Target sequence: MHMIMNRIDVPAEDAKAFEATFMESMRATLDGVPGLRRSSLLRPTEEGQPYVSTMEFDSRAGFVAWLRSDSFKAAHSDREAPGMNTSSAIEQYEEIGTITG

Starting nanobody sequence: EVQLVESGGGLVQPGGSLTLSCAASGSIARFFLLAWYRQAPGKKRELVAGILSNGFTVYMDSVKGRFTISRDNAKNSVYLQMNSLRAEDTAVYYCAAFRLTYTGGFREYWGQGTLVTVSS

This is the structural model for those sequences.
Amino acid sequence: MHMIMNRIDVPAEDAKAFEATFMESMRATLDGVPGLRRSSLLRPTEEGQPYVSTMEFDSRAGFVAWLRSDSFKAAHSDREAPGMNTSSAIEQYEEIGTITG
Amino acid sequence: EVQLVESGGGLVQPGGSLTLSCAASGSIARFFLLAWYRQAPGKKRELVAGILSNGFTVYMDSVKGRFTISRDNAKNSVYLQMNSLRAEDTAVYYCAAFRLTYTGGFREYWGQGTLVTVSS
């Protein structure tokens, strides 16, 4: 399993709008993506920490194929709120073990 | 609000090299993906090379080992070094940037393109 973590620095004044719409838009654009197992949005529990969006792919090749796909380009949005200041930092991981509770 | 301007295209012989540059009017550090696309006559625009915010690079199979994408955040610039050029590399090359929006989609920014012609 290939895991993408996208750390999203959302200014506090934008957090309410971000949470209200981000998961719904991800659902609309990631539904049916081949090899995508699960995607999640994590809210920070401490000030100064970023939001984290996760994507779990069957393989790294699946993630690269998504970047090349029309589905990725179709995730386009023409709507941007004035003053929205979002940045991201991407990390990639390979799962080497899992313990199910 | 971010404008992208490509340069460096031109006519080159097979086996030759070119460096494409893309100057951004603002910071490129926050983009999810910075990329070069190309479009040959009568074909769909395709991703040639991309660089993620963490520096990870992706390439289409036919350019691996010949092309190198890089970026310089201090100069707000993205580069494509193209070596061992072939006739099939002839296309208009576009610089593109993708920023996450708070609605969960991507805002796309595109340059106007620069023509690369590989001809003997």

The site on this ABM domain-containing protein combines helices, strands and a long loop. One helical stretch of the target offers a hydrophobic surface of Phe63, Val64, Leu67 and Phe72, bordered by Arg60 and Arg68. The target's loop from His76 to Thr86 then leads into a strand carrying Ile90 and Gln92, while its Ile8, Phe18 and Phe22 provide more nonpolar surface.

The nanobody starts with CDR2 against the helical stretch and target Ile90, and CDR3 reaching toward target Ile8, Phe18 and the loop. Positions count from 1 along these sequences, not by Kabat or IMGT, and residues are the binder's unless assigned to the target. All structures here are predictions, and designs are ranked by a computational score, not by experiment.

## Trial 1: Positions 30 and 107

Changing Arg30 in CDR1 to lysine and Arg107 in CDR3 to isoleucine left the ranking about the same, so the starting design stayed. Arg30 had packed on target Ser87, whereas lysine only grazed the neighboring residues. Isoleucine gave up a salt bridge to target Glu80 and lay against target Arg79 and Glu80 instead. Either that salt bridge counts for little or the new packing made up for it.

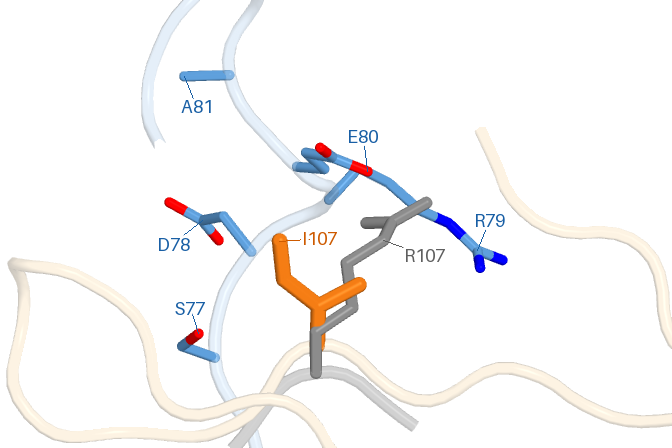
Arg107 to isoleucine, with the old side chain gray, the new one orange and target residues blue, as in all the close-ups. Here and below, any dashes link polar atoms that lie close in one sampled model; a bond that most other predictions lack is treated as absent in the text.

## Trial 2: Positions 30 and 58

Serine for Arg30, with phenylalanine for Val58 in CDR2, ranked better and became the running best. Ser30 stayed on target Ser87 and added a main-chain hydrogen bond with target Ser88. Phe58 covered target Val64 and Leu67 as valine had, but its larger ring also reached target Arg68. Elsewhere, Leu52 picked up target Leu67, and Tyr102 met target Val10 and Pro11. Both fuller coverage of the helix and the backbone bond could have helped.

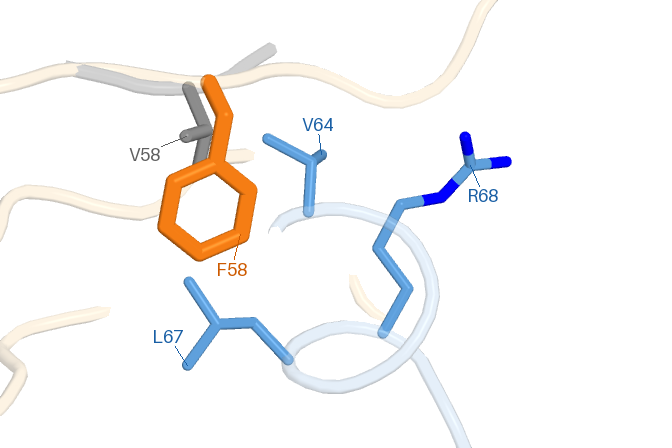
Val58 to phenylalanine, beside target Val64, Leu67 and Arg68.

## Trial 3: Positions 58 and 99

Replacing Phe58 with alanine and Arg99 in CDR3 with glycine ranked far worse. No confident pose emerged, so only the old contacts can guide us. A methyl group could hardly span target Val64, Leu67 and Arg68 as the ring did. Glycine removes the side chain that rested on target Asn85 and may also loosen CDR3.

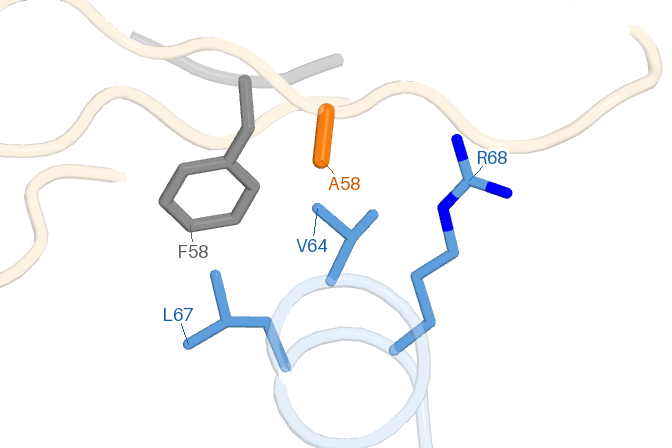
Phe58 to alanine, with target Val64, Leu67 and Arg68.

## Trial 4: Positions 98 and 102

Two CDR3 changes, Phe98 to leucine and Tyr102 to histidine, ranked worse. Leu98 kept target Phe72 and added target His76, though Phe106 lost its own contact with that target phenylalanine. Tyr102 had touched a broad patch of the target: Val10, Pro11, Asp14, Phe18 and Met84 through Thr86. Histidine preserved the backbone pairing with target Met84 but packed only there and on target Gly83. That smaller footprint is a plausible cause.

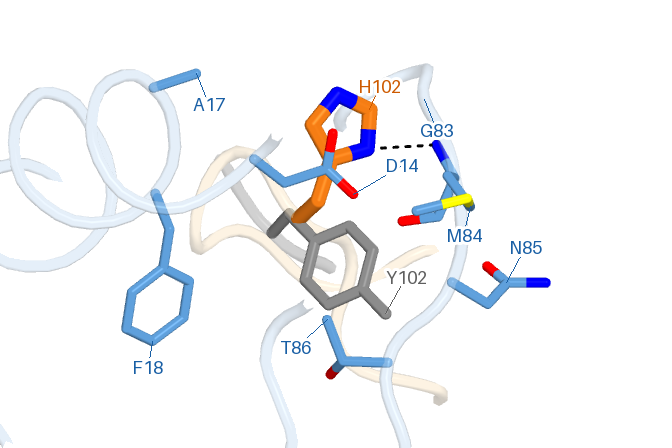
Tyr102 to histidine, with target residues including Phe18, Gly83 and Met84.

## Trial 5: Positions 54 and 102

Glutamate for Asn54 in CDR2, together with valine for Tyr102, ranked far worse and gave no confident pose. Asn54 had packed on target Ile90 and hydrogen-bonded to its backbone. Glutamate is longer and charged, and may not fit that spot, while short, branched valine probably cannot span the patch that tyrosine covered. Either change could be responsible.

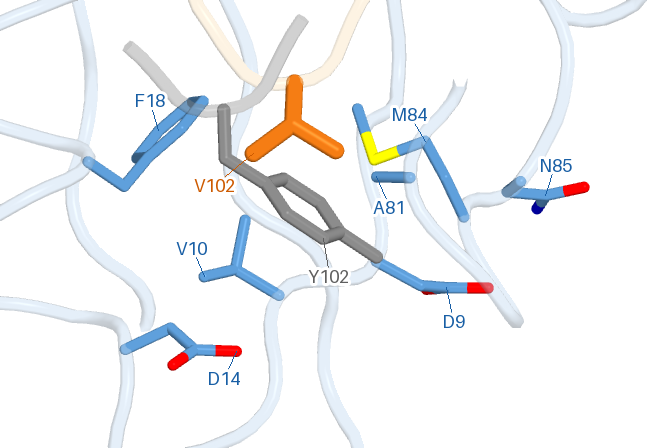
Tyr102 to valine, with target residues including Val10, Asp14 and Met84.

## Trial 6: Positions 101, 102 and 107

Changing Thr101 to asparagine, Tyr102 to arginine and Arg107 to tyrosine ranked worse. Positions 101 and 107 had barely touched the target; now Asn101 hydrogen-bonded to its Asp78 and Tyr107 lay along its Asp78 to Glu80. Arg102 formed a salt bridge with target Asp14 and kept target Met84, but shed most of tyrosine's packing. Hydrogen bonds from Asn54 to target Ile90 and from Leu100 to target Thr86 also disappeared. The new polar contacts apparently did not cover those losses.

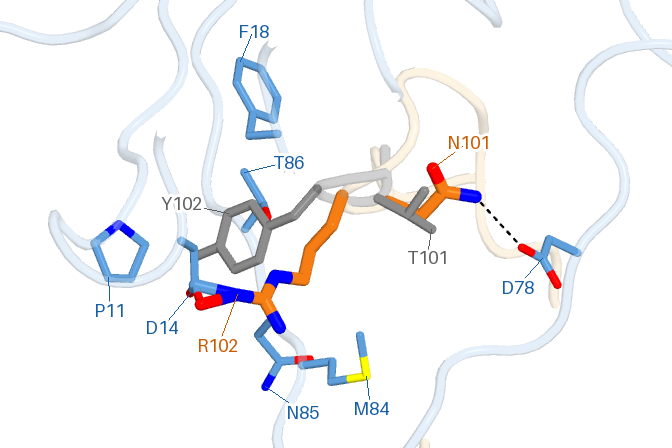
Tyr102 to arginine and Thr101 to asparagine, with target residues including Asp14 and Asp78.

## Trial 7: Positions 98 and 100

Serine for Phe98 and aspartate for Leu100 ranked far worse, with no confident pose. Phe98 had rested on target Phe72, and Leu100 on target Ile8 and Phe22 while its backbone paired with target Thr86. Both edits put polar groups where the target is hydrophobic. Burying aspartate's charge there without a partner would probably be costly.

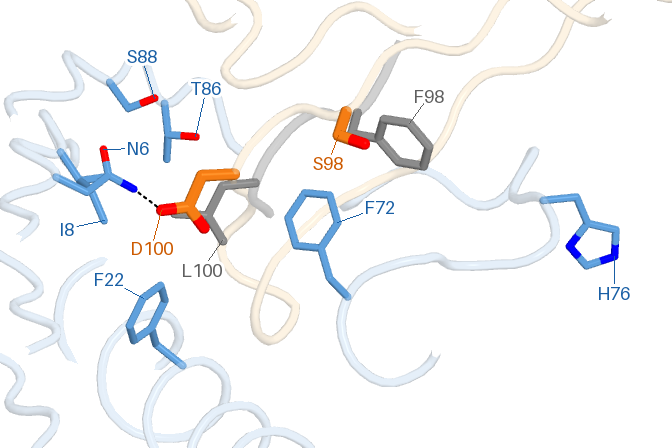
Leu100 to aspartate and Phe98 to serine, with target residues including Ile8, Phe22 and Phe72.

## Trial 8: Positions 99, 100 and 107

Changing Arg99 to glutamate, Leu100 to isoleucine and Arg107 to tyrosine ranked worse. Glu99 left target Asn85 and found no steady partner. Ile100 kept target Ile8 but missed target Phe22, perhaps because it branches closer to the backbone. Tyr107 did more than arginine had, packing on target Glu80 through Pro82 and hydrogen-bonding to the backbone of target Ala81. The losses, which included Tyr102's contacts with target Val10 and Pro11, seem to have outweighed this.

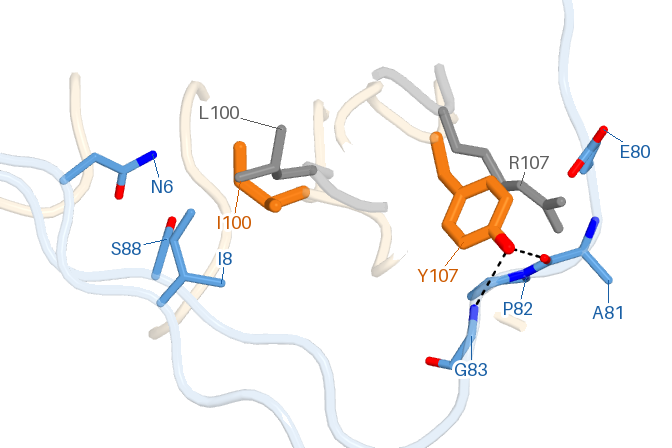
Leu100 to isoleucine and Arg107 to tyrosine, with target residues including Ile8 and Glu80 through Gly83.

## Trial 9: Positions 56, 101 and 107

Threonine for Phe56 in CDR2, valine for Thr101 and methionine for Arg107 ranked far worse, again without a confident pose. The two CDR3 residues had hardly touched the target, whereas Phe56 had packed against its Arg60, Val64 and Gln92. Losing that ring is therefore the likeliest explanation, although an effect on the shape of CDR3 cannot be excluded.

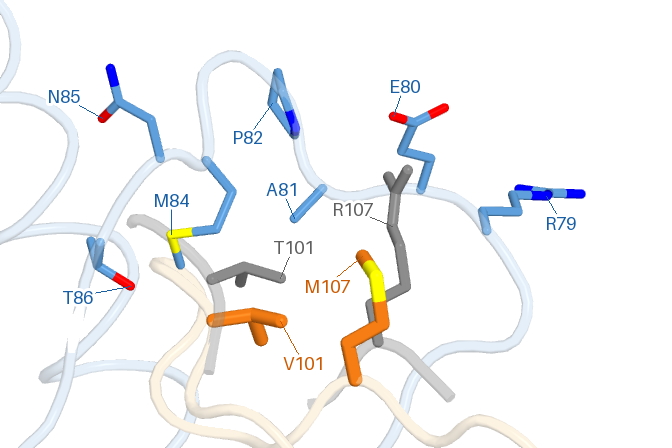
Arg107 to methionine and Thr101 to valine, beside target loop residues including Glu80 and Asn85.

## Trial 10: Positions 30, 99 and 106

Returning Ser30 to arginine, with serine for Arg99 and leucine for Phe106 in CDR3, ranked worse. Neither Arg30 nor Ser99 held a steady contact, so the backbone bond to target Ser88 went, along with their packing on target Ser87 and Asn85. Leu106 kept target Phe72 and added target His76, but Phe98 came off target Phe72. Several small losses may have added up.

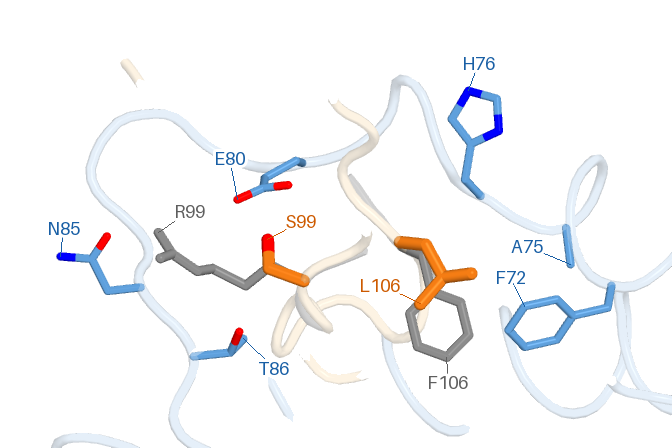
Phe106 to leucine and Arg99 to serine, with target residues including Phe72, His76 and Asn85.

## Trial 11: Positions 54 and 58

Replacing Asn54 with serine and Phe58 with isoleucine ranked worse. Serine still touched target Ile90 but made no hydrogen bond to its backbone. Isoleucine, like the original valine, covered target Val64 and Leu67 without reaching target Arg68. Leu52 also lost target Leu67, and Phe56 lost target Val64, which suggests that a ring at 58 helps seat its CDR2 neighbors on the helix.

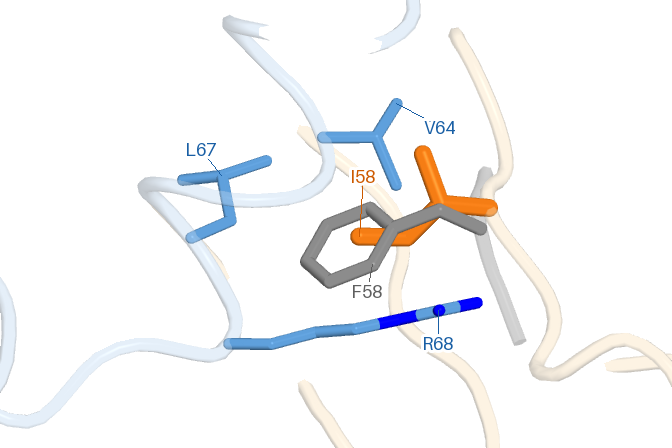
Phe58 to isoleucine, beside target Val64, Leu67 and Arg68.

## Trial 12: Positions 99, 105 and 108

Leucines for Arg99 and Glu108, with arginine for Gly105, ranked better and became the running best. Leu99 maintained the packing on target Asn85, and Leu108 stayed on target His76 without glutamate's hydrogen bond. Where glycine had barely made contact, Arg105 hydrogen-bonded to the backbone of target His76. Framework Trp110 gained target Lys73, although Leu100 slipped off target Ile8. The new bond and more nonpolar packing along the loop may both contribute, but the three edits cannot be separated.

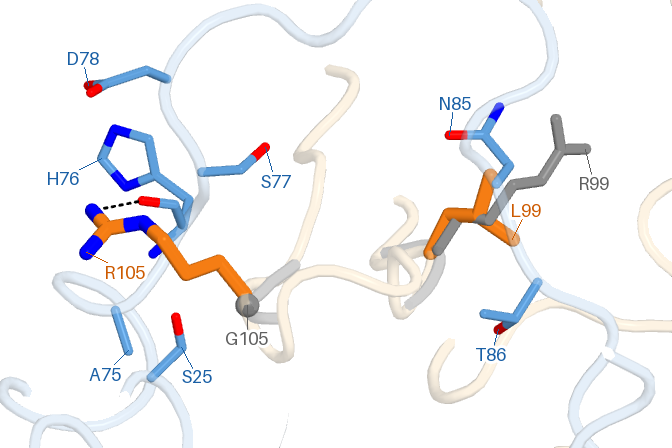
Gly105 to arginine and Arg99 to leucine, with target residues including His76 and Asn85.

## Trial 13: Positions 53 and 99

Changing Ser53 in CDR2 to isoleucine and Leu99 to glutamine ranked about the same, leaving the running best in place. Position 53 traded a hydrogen bond to the backbone of target Ile90 for packing on that residue, and position 99 moved from target Asn85 to target Met84. Tyr102 gained target Pro82 while Leu100 lost target Phe22. These exchanges appear roughly to cancel.

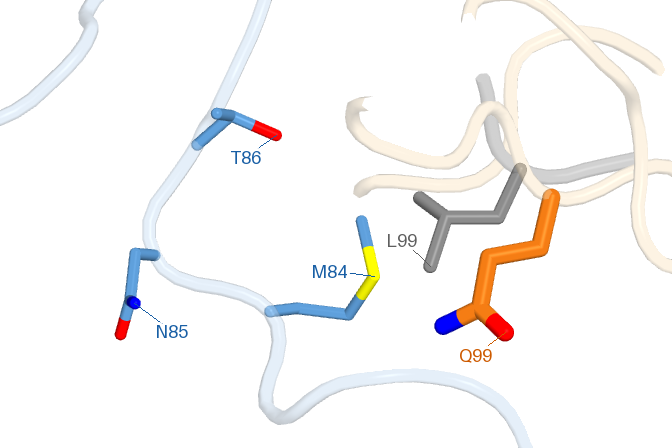
Leu99 to glutamine, beside target Met84, Asn85 and Thr86.

## Trial 14: Positions 53, 100 and 105

Valine for Ser53, tyrosine for Leu100 and glutamine for Arg105 ranked worse. Val53 packed on target Ile90 much as the tolerated isoleucine had, which points toward the other two edits. Tyr100 kept target Phe22 and hydrogen-bonded to target Asn6, but lost the backbone pairing with target Thr86. Gln105 rested on target Ser77 without arginine's bond to target His76. Losing both attachments to the loop probably mattered.

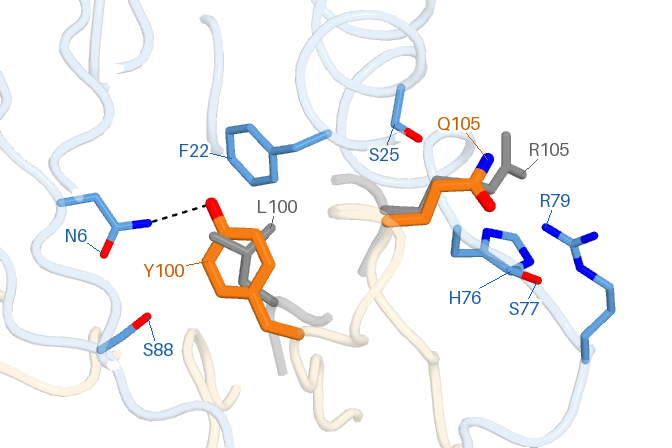
Leu100 to tyrosine and Arg105 to glutamine, with target residues including Asn6, Phe22 and Ser77.

## Trial 15: Positions 56 and 100

Changing Phe56 to tyrosine and Leu100 to tryptophan ranked far worse. Tyr56 held target Arg60 and Gln92 but not target Val64. Trp100 still touched target Phe22 yet, like tyrosine before it, lost the backbone bonds to target Thr86, so a bulky ring here may push the main chain out of place. The salt bridge from framework Asp61 to target Arg68 also broke.

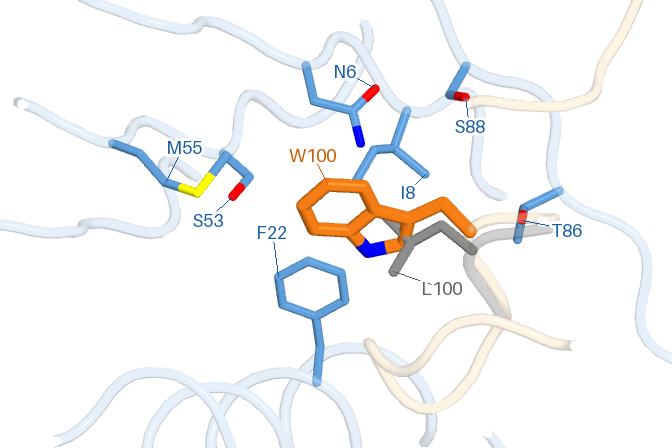
Leu100 to tryptophan, with target residues including Ile8, Phe22 and Thr86.

## Trial 16: Positions 52, 100 and 108

Histidine for Leu52 in CDR2, tyrosine for Leu100 and valine for Leu108 ranked far worse and yielded no confident pose. Leu52 had sat on target Phe63 and Leu67, a hydrophobic surface that probably suits polar histidine poorly. Tyrosine may again have disturbed the pairing with target Thr86, and valine has less reach than leucine toward target His76.

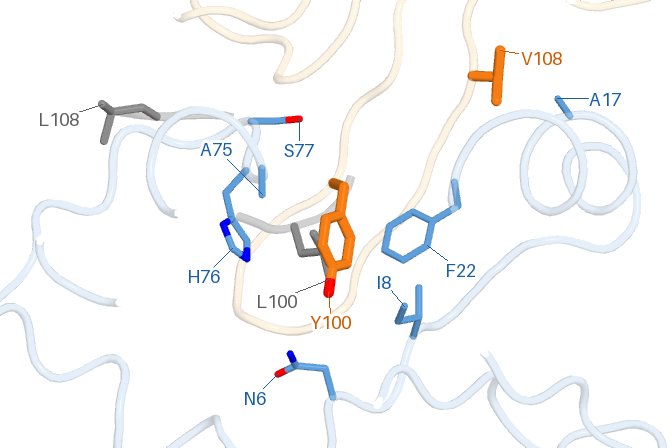
Leu100 to tyrosine and Leu108 to valine, with target residues including Phe22 and His76.

## Trial 17: Positions 54 and 107

Changing Asn54 to aspartate and Arg107 to tyrosine ranked better and became the running best. Asp54 kept the packing on target Ile90 and added a hydrogen bond to target Gln92. Arginine had only brushed the loop, whereas tyrosine's flat ring packed on target Ser77 and Arg79 through Pro82. Leu100 also regained target Ile8, though Tyr102 lost target Phe18. Tyr107 had appeared in two lower-ranked designs, but those also altered Leu100 or Tyr102, which may have masked a benefit.

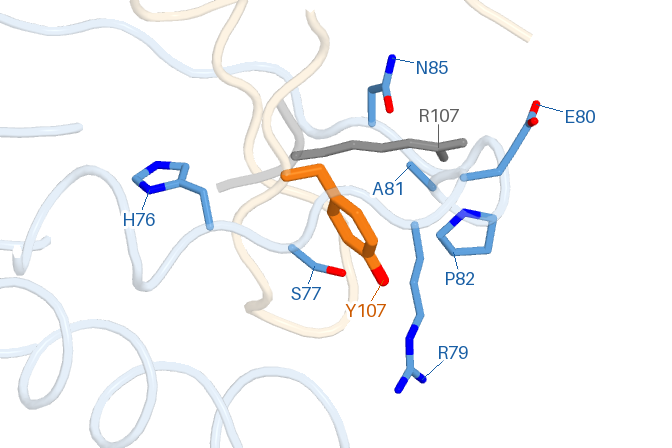
Arg107 to tyrosine, with target residues including Ser77 and Arg79 through Pro82.

## Trial 18: Positions 56, 106 and 108

Tyrosine for Phe56, alanine for Phe106 and methionine for Leu108 ranked far worse, and the pose shifted. By now Phe106 packed on target Ser25, Met26, Thr29 and His76, of which alanine retained only the last. Met108 stayed on target His76, but both CDR3 positions lost their backbone pairing with target Ser77, and Tyr56 lost target Gln92. Removing the Phe106 ring may have unseated CDR3, and a new salt bridge from Asp54 to target Arg60 did not rescue the ranking.

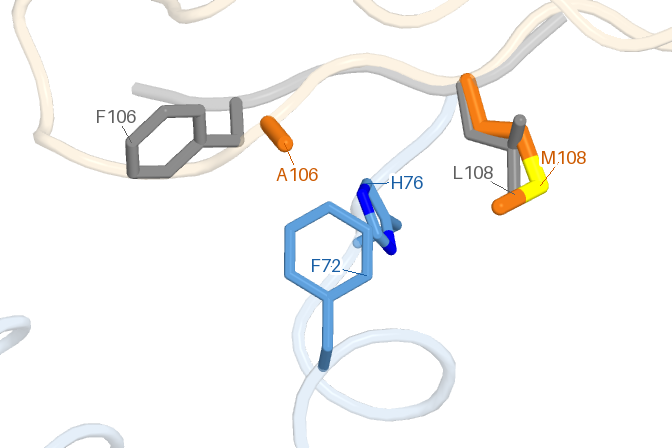
Phe106 to alanine and Leu108 to methionine beside target Phe72 and His76, with the old binder laid onto the new pose.

## The overall best design

The design from trial 17 was the best overall: EVQLVESGGGLVQPGGSLTLSCAASGSIASFFLLAWYRQAPGKKRELVAGILSDGFTFYMDSVKGRFTISRDNAKNSVYLQMNSLRAEDTAVYYCAAFLLTYTGRFYLYWGQGTLVTVSS

It ranked far better than the start, from which it differs by Ser30, Asp54, Phe58, Leu99, Arg105, Tyr107 and Leu108. Its predicted interface is moderately confident, and whether it really binds is unknown. Some contacts changed along the way: Phe58 no longer reaches target Arg68, and Arg105 now packs on target Thr21.

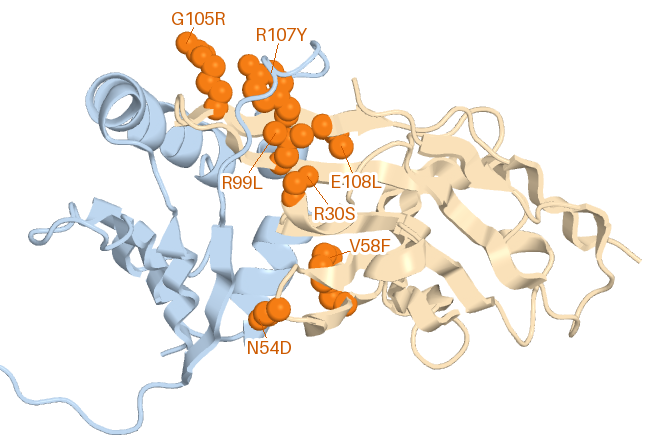
The final complex, with the target pale blue, the binder pale orange and side chains that differ from the start as orange spheres.

## What this target wants

The predictions favor a hydrophobic CDR2 face, with Leu52, Phe56 and Phe58 covering target Phe63, Val64 and Leu67, and a short hydrogen-bonding side chain such as Asp54 beside target Ile90 and Gln92. Phe32, Leu33 and Phe98 gather around target Phe72.

In CDR3 they favor leucine at 100, which fits target Ile8 and Phe22 while its backbone pairs with target Thr86, and large aromatics at 102, 106 and 107. The main chain matters too, with Tyr102 bonding to target Met84, and Phe106 and Leu108 to target Ser77. Positions 53 and 99 appear to allow some variety.

Because every trial combined edits, these preferences are inferences. They argue against shrinking the interface aromatics, placing polar groups on the hydrophobic patches, putting a ring or a charge at 100, and giving up broad packing or backbone pairing for a new salt bridge.